The surface that the binder covers is made mostly of loops, with a short helix near the target's N-terminus and a small contribution from strands. The target is a LuxR family transcriptional regulator from Corynebacterium, or possibly one domain of it.

Target sequence: MDVPTNTPHSFGDAHRDCDAENATSLDILSEAPDADPQRKVPTVTRLLQAEGANIIVFTFAPGQVLNDHKAAHPVTIQCLQGFLDVECPDKNVRLTPGKVLYLPQRVIHKVSSPSSSPSEAILLLTMLTGKS

Starting binder, a helical minibinder of 80 residues: SLFSSEKDRKLYEKLDEIAMQLFYQGSEKAVKKARKIFKENGKSEELAEYFIEQIDKLAVEDGVLSNSKKKELIEEIMSQ

Structure prediction before any mutation:
Amino acid sequence: MDVPTNTPHSFGDAHRDCDAENATSLDILSEAPDADPQRKVPTVTRLLQAEGANIIVFTFAPGQVLNDHKAAHPVTIQCLQGFLDVECPDKNVRLTPGKVLYLPQRVIHKVSSPSSSPSEAILLLTMLTGKS
Amino acid sequence: SLFSSEKDRKLYEKLDEIAMQLFYQGSEKAVKKARKIFKENGKSEELAEYFIEQIDKLAVEDGVLSNSKKKELIEEIMSQ
Repeated sequence: MDVPTNTPHSFGDAHRDCDAENATSLDILSEAPDADPQRKVPTVTRLLQAEGANIIVFTFAPGQVLNDHKAAHPVTIQCLQGFLDVECPDKNVRLTPGKVLYLPQRVIHKVSSPSSSPSEAILLLTMLTGKS
Repeated sequence: SLFSSEKDRKLYEKLDEIAMQLFYQGSEKAVKKARKIFKENGKSEELAEYFIEQIDKLAVEDGVLSNSKKKELIEEIMSQ
């Protein structure tokens, strides 16, 4: 089975579109979706569709996993609250606040919150869609 | 092919998007989007088989929905 390939549209409609002439400010922690512990995967919201980038936020309950997947575009991921384990082909990384992981397009990775985690984790995904 | 068109390509791309939305969200909103596409474009056997194939590729234990729930949603989408 091939692993899923994500685009911005994989996560539904954007809550807002960019303003082509003005800055857009997002409060990720306040706009993050509620966790749903009964699900196998985290909850997700596509917050912003902008030129060159899409801003997506995931909220992980302990034990939730995004199994091996890839994106059609390069991404950065950051854990803004709590911690998350990221498995890449060449390394494993624990994301904590202040760390950024850059993933080239189509690099397969897995993101997990351990079942032993004491709290929810919030993952900020910036999908770098470019003009192409 | 005379039946391969830009409209057809966009239609299949839209179904791919909906399959991923079902994978991540499993929501009635995604079900409604799929039903709308089938109403607007007819429920051709080819289109339905393509959509089922995309969902089958995604549904094996990795998404929001179990395989049994996926089959229930496919039947709901294909019904009127």

All structures and outcomes here are computed predictions, not measurements. Replacements are always in the binder, and each trial builds on the running best, initially the starting design.

The first trial makes the replacement Q25Y in helix 1. The starting design has no dependable pose, so Gln25 has no assignable partner. Relative to the running best, Q25Y is predicted to weaken the association with the target. The variant cannot be placed reliably either, leaving no contacts to explain the result.

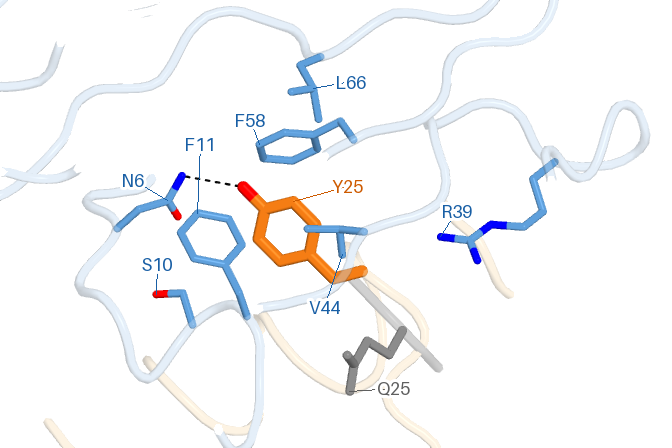
Q25Y, with the old side chain gray, the new one orange and target residues, including Phe11, Arg39 and Val44, blue. In every panel, a dashed line is a polar contact in that particular model; the description keeps to bonds found in a majority of the models.

The next trial pairs M20L in helix 1 with K69S in helix 4, again without known contacts. The variant looks like a far better binder in the prediction and becomes the running best. A defined pose emerges, with Leu20 against target Ser10 and Ser69 making no persistent contact. Leucine, less flexible than methionine, may help seat helix 1, but neither replacement is tested alone.

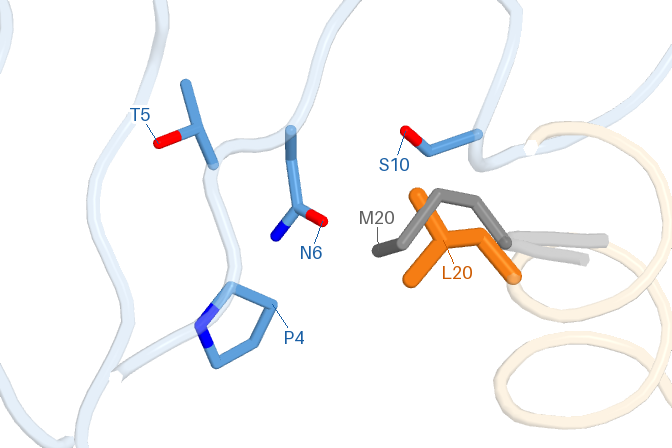
M20L beside target Pro4, Thr5, Asn6 and Ser10.

A59L alters helix 3, where the Ala59 backbone hydrogen-bonds to the backbone of target Lys40 and Val41. Bearing this replacement, the binder is predicted to bind much less strongly. The pose shifts and Leu59 loses steady contact. Binder Phe23 leaves target Arg39 and Val41, while binder Tyr24 and Gln25 reach target Val44. Leucine probably extends too far for such close backbone pairing.

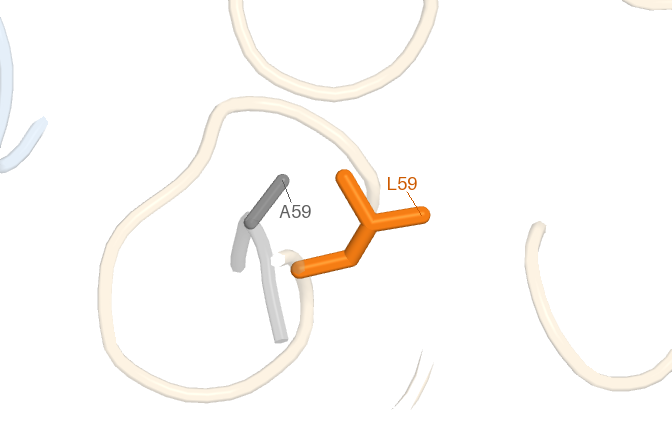
A59L, with the old binder laid onto the new pose.

L65V shortens a loop residue that only grazes target Pro4. Relative to the running best, the predicted association is essentially unaltered, and Leu65 stays. Val65 rests on Pro4, but backbone hydrogen bonds from binder Ala59 to target Val41 and from binder Val60 to target Lys40 disappear, perhaps offsetting the gain.

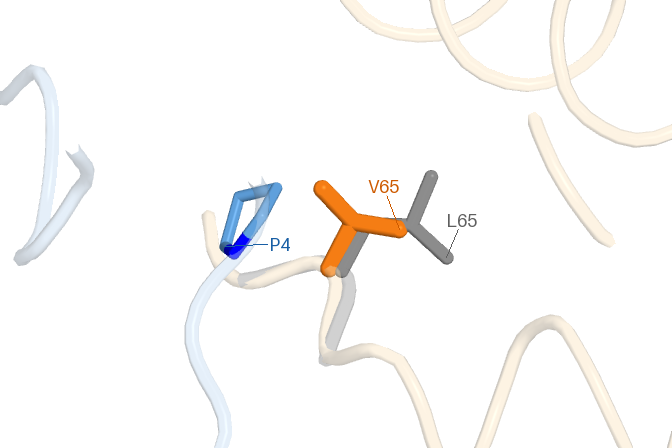
L65V beside target Pro4.

F23L and V64S are tried together. Phe23 lies against target Val41 and hydrogen-bonds through its backbone to target Arg39, while Val64 rests on target Asn67. The modelled variant looks like a far worse binder than the running best. It has no reliable pose. Both replacements remove nonpolar surface, a plausible cause, though their shares are unknown.

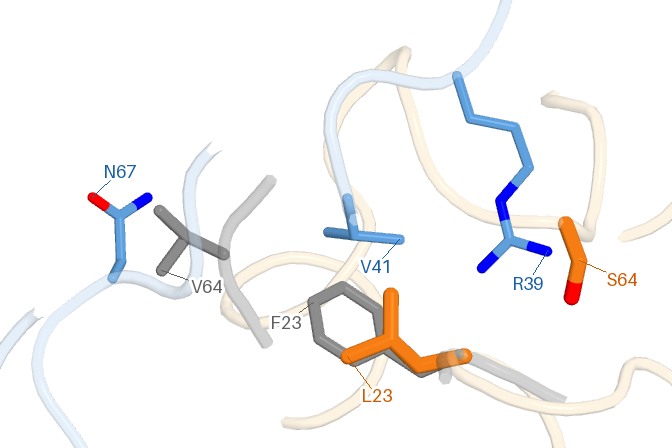
F23L and V64S with target Arg39, Val41 and Asn67.

E61I and G63Q change the end of helix 3 and the following loop. Glu61 brushes target Lys40, and Gly63 brushes target Lys40, Val41 and Asn67. With both replacements, the binder is expected to bind far more weakly. Ile61 stays marginal, whereas Gln63 lies against Lys40 and hydrogen-bonds to its backbone. Binder Ala59 loses its backbone pairing and binder Phe23 its contact with Val41, suggesting that a side chain at 63 may displace them.

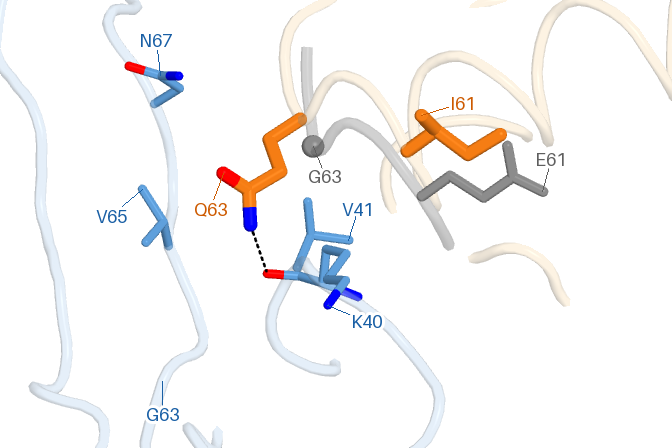
E61I and G63Q with target residues including Lys40, Val41 and Asn67.

E61K reverses the charge of the glutamate that skims target Lys40. Relative to the running best, the computed association hardly changes, and Glu61 is retained. Lys61 is equally peripheral, so charge here seems unimportant. This points toward G63Q in the preceding trial, without clearing isoleucine.

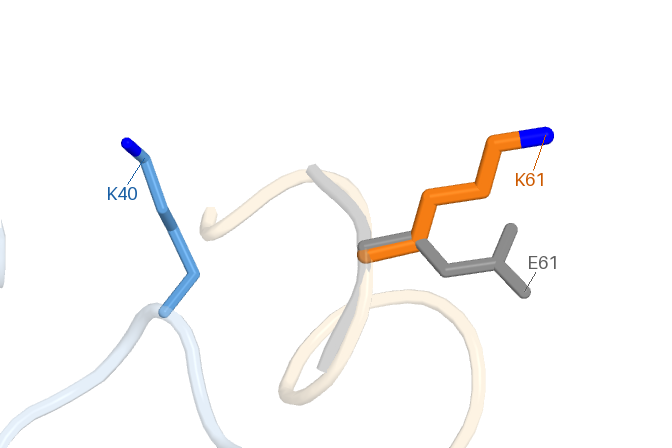
E61K beside target Lys40.

A59V returns to the alanine whose backbone pairs with target Lys40 and Val41. The predicted complex makes this variant look like a better binder, and it becomes the running best. Val59 keeps the bond to Lys40 and settles against target Arg39, although the bond to Val41 goes, as do the backbone bonds of binder Phe23 and Val60. Valine apparently adds useful packing without leucine's excessive reach.

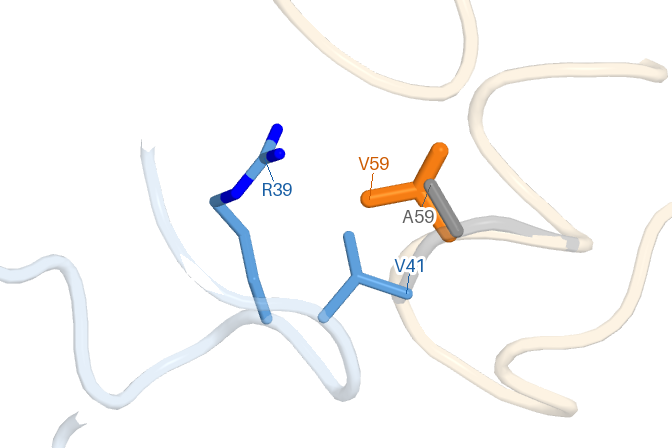
A59V with target Arg39 and Val41.

Y24D and Q25E introduce acids into helix 1. Tyr24 contacts target Asn6, Ser10, Phe11 and Leu66, and hydrogen-bonds to Asn6 and, through its backbone, to target Arg39. Gln25 only skirts target Phe11, Gly12, Arg39 and Val44. Bearing both replacements, the binder is predicted to bind far less strongly. No dependable pose remains. Exchanging a well-packed ring for a short, charged group is the likeliest cause, though Glu25 may contribute.

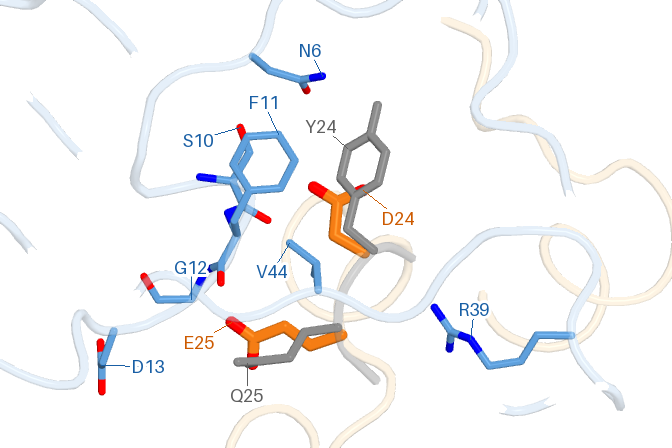
Y24D and Q25E laid onto the earlier design's pose, with target residues including Asn6, Ser10, Phe11 and Arg39.

L58I changes a helix 3 residue with no lasting target contact. Relative to the running best, it greatly weakens the predicted association. Ile58 also stays off the target, but binder Gly63 loses its backbone hydrogen bond to target Asn67. The contacts explain little; branching near the backbone may disturb the helix and the following loop.

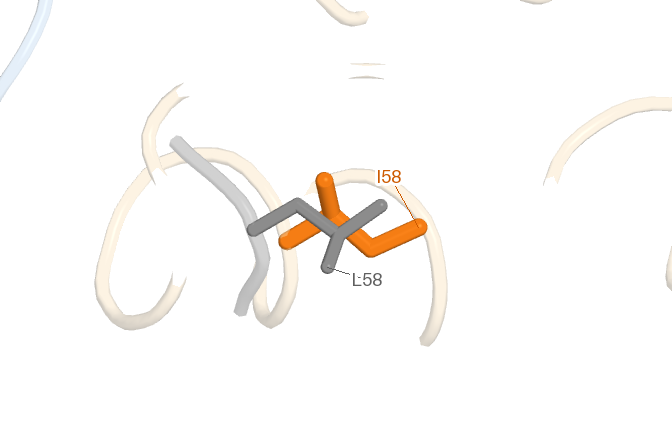
L58I, with no target residue close enough to be drawn.

L65Q is combined with N67V. Leu65 lightly touches target Pro4, while binder Asn67, in helix 4, lies against target Asp2 and hydrogen-bonds to the backbone of target Val3. The variant looks like a much poorer binder in the model. Gln65 meets Pro4 and Val67 covers Asp2 through Pro4, but valine's side chain cannot hydrogen-bond. Binder Ser68 also loses its bonds to Asp2, and binder Lys33 its salt bridge to target Asp13. The extra packing seemingly cannot replace these polar links.

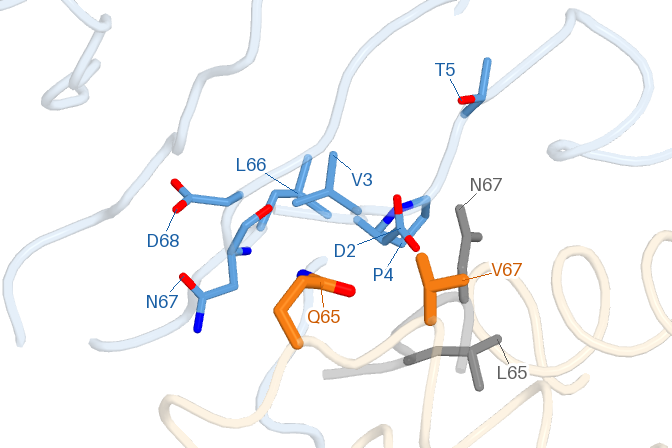
L65Q and N67V with target residues including Asp2, Val3 and Pro4.

L20Y and Q21H place rings in helix 1. Leu20 rests on target Ser10, while Gln21 contacts target Ser10 and Gly12 and hydrogen-bonds to the backbone of target His9. Carrying this pair, the binder is expected to bind much less strongly. Tyr20 still meets Ser10, and His21 keeps the hydrogen bond but leaves Ser10. Binder Glu17 also leaves His9, so the rings may fit poorly against the target's short helix.

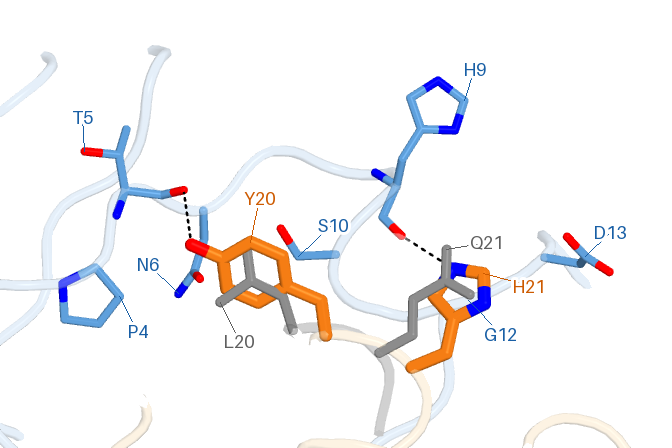
L20Y and Q21H with target residues including His9, Ser10 and Gly12.

E17D and L20V shorten the residues lying against target His9 and Ser10, respectively. Relative to the running best, the pair is predicted to weaken the association. Both contacts persist, so they offer no clear explanation. Aspartate and valine both favor helices less than the residues they replace, which may matter.

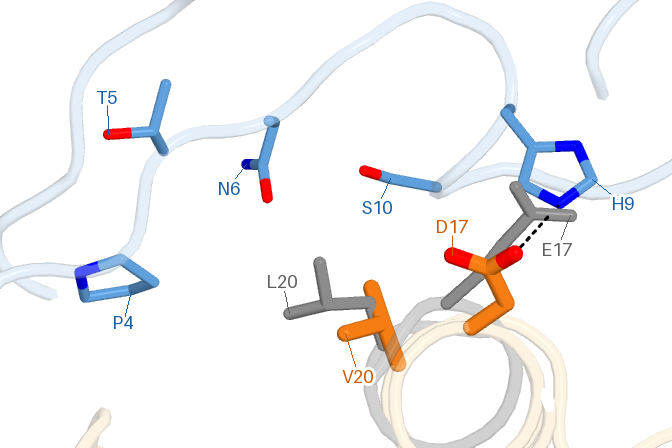
E17D and L20V with target residues including His9 and Ser10.

V64K puts a charge on the loop residue that rests on target Asn67. In the prediction, the variant looks like neither a better nor a worse binder, and Val64 stays. Lys64 keeps the contact, presumably through the nonpolar part of its side chain.

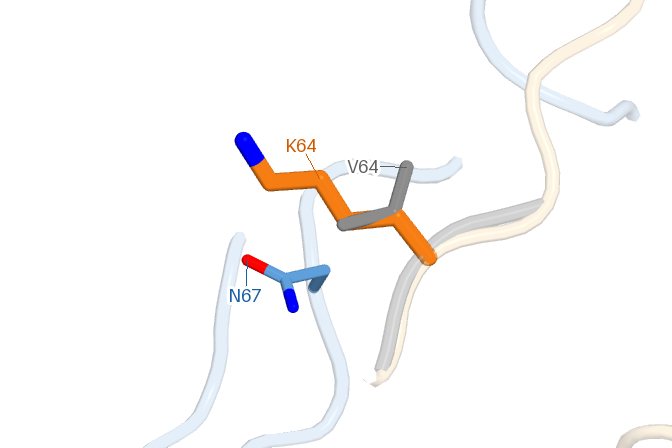
V64K beside target Asn67.

K70R changes a helix 4 residue with no consistent target partner. Bearing this replacement, the binder has about the same predicted strength, and Lys70 is kept. Arg70 just reaches target Pro4, apparently too lightly to matter.

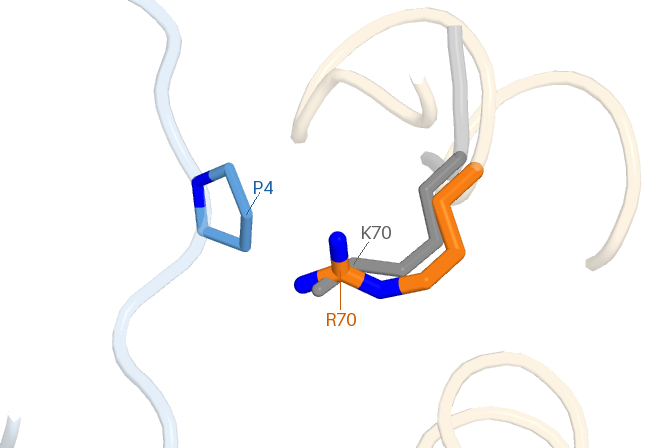
K70R beside target Pro4.

G63R and L65P both alter the loop, where the Gly63 backbone hydrogen-bonds to target Asn67 and Leu65 grazes target Pro4. Relative to the running best, they sharply weaken the modelled association. Arg63 makes no stable contact and Pro65 remains marginal. Binder Val59 loses target Arg39 and Lys40, despite new packing by binder Gln25, Asp62 and Val64. Removing glycine and adding proline each restrict the backbone, so either could reshape the loop.

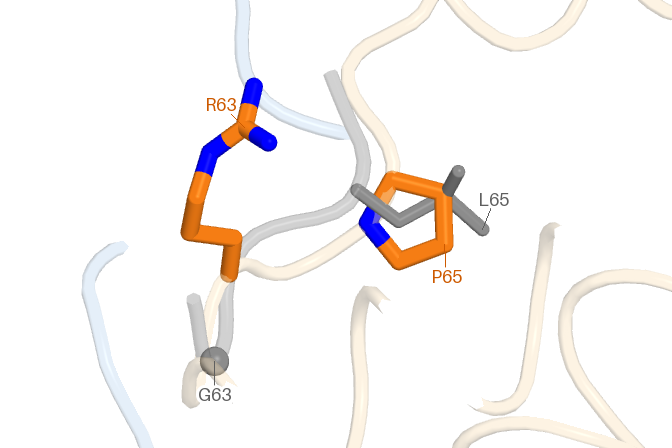
G63R and L65P, with the old binder laid onto the new pose.

The best design overall carries M20L, A59V and K69S. It has a confidently modelled interface and is predicted to bind far better than the starting design.

Final sequence: SLFSSEKDRKLYEKLDEIALQLFYQGSEKAVKKARKIFKENGKSEELAEYFIEQIDKLVVEDGVLSNSSKKELIEEIMSQ

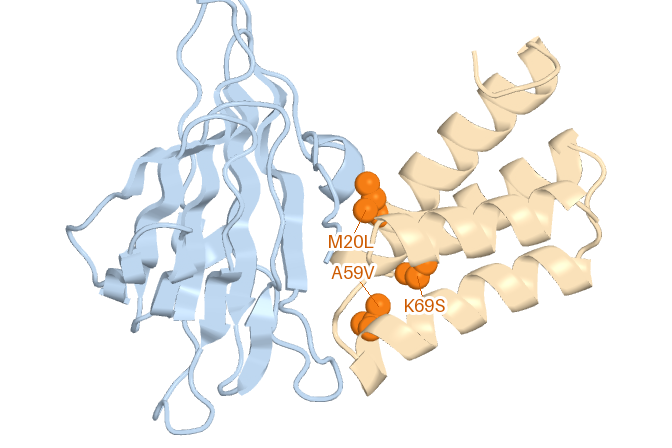
The final complex, with the target pale blue, the binder pale orange and side chains that differ from the start as orange spheres.

Against this target, the predictions favor a binder helix laid along target His9 to Gly12, presenting Glu17, a medium-sized nonpolar Leu20 and a hydrogen-bonding Gln21. Aromatic residues follow, with Phe23 on target Val41 and Tyr24 among target Asn6, Ser10, Phe11 and Leu66. Binder position 59 is best served by a compact valine that packs against target Arg39 while its backbone pairs with target Lys40. Binder Gly63 and Val64 meet target Asn67. Polar groups complete the interface: binder Lys33 pairs with target Asp13, and binder Asn67 and Ser68 hydrogen-bond to target Val3 and Asp2.

The predictions tolerate lysine at binder positions 61 and 64, valine at 65 and arginine at 70. They disfavor leucine at 59, isoleucine at 58 and, in the starting design, tyrosine at 25. With less certainty, because the replacements come in pairs, they also disfavor losing the rings at 23 and 24, enlarging or shortening Leu20, replacing Gly63, and trading the hydrogen bond of binder Asn67 for nonpolar packing.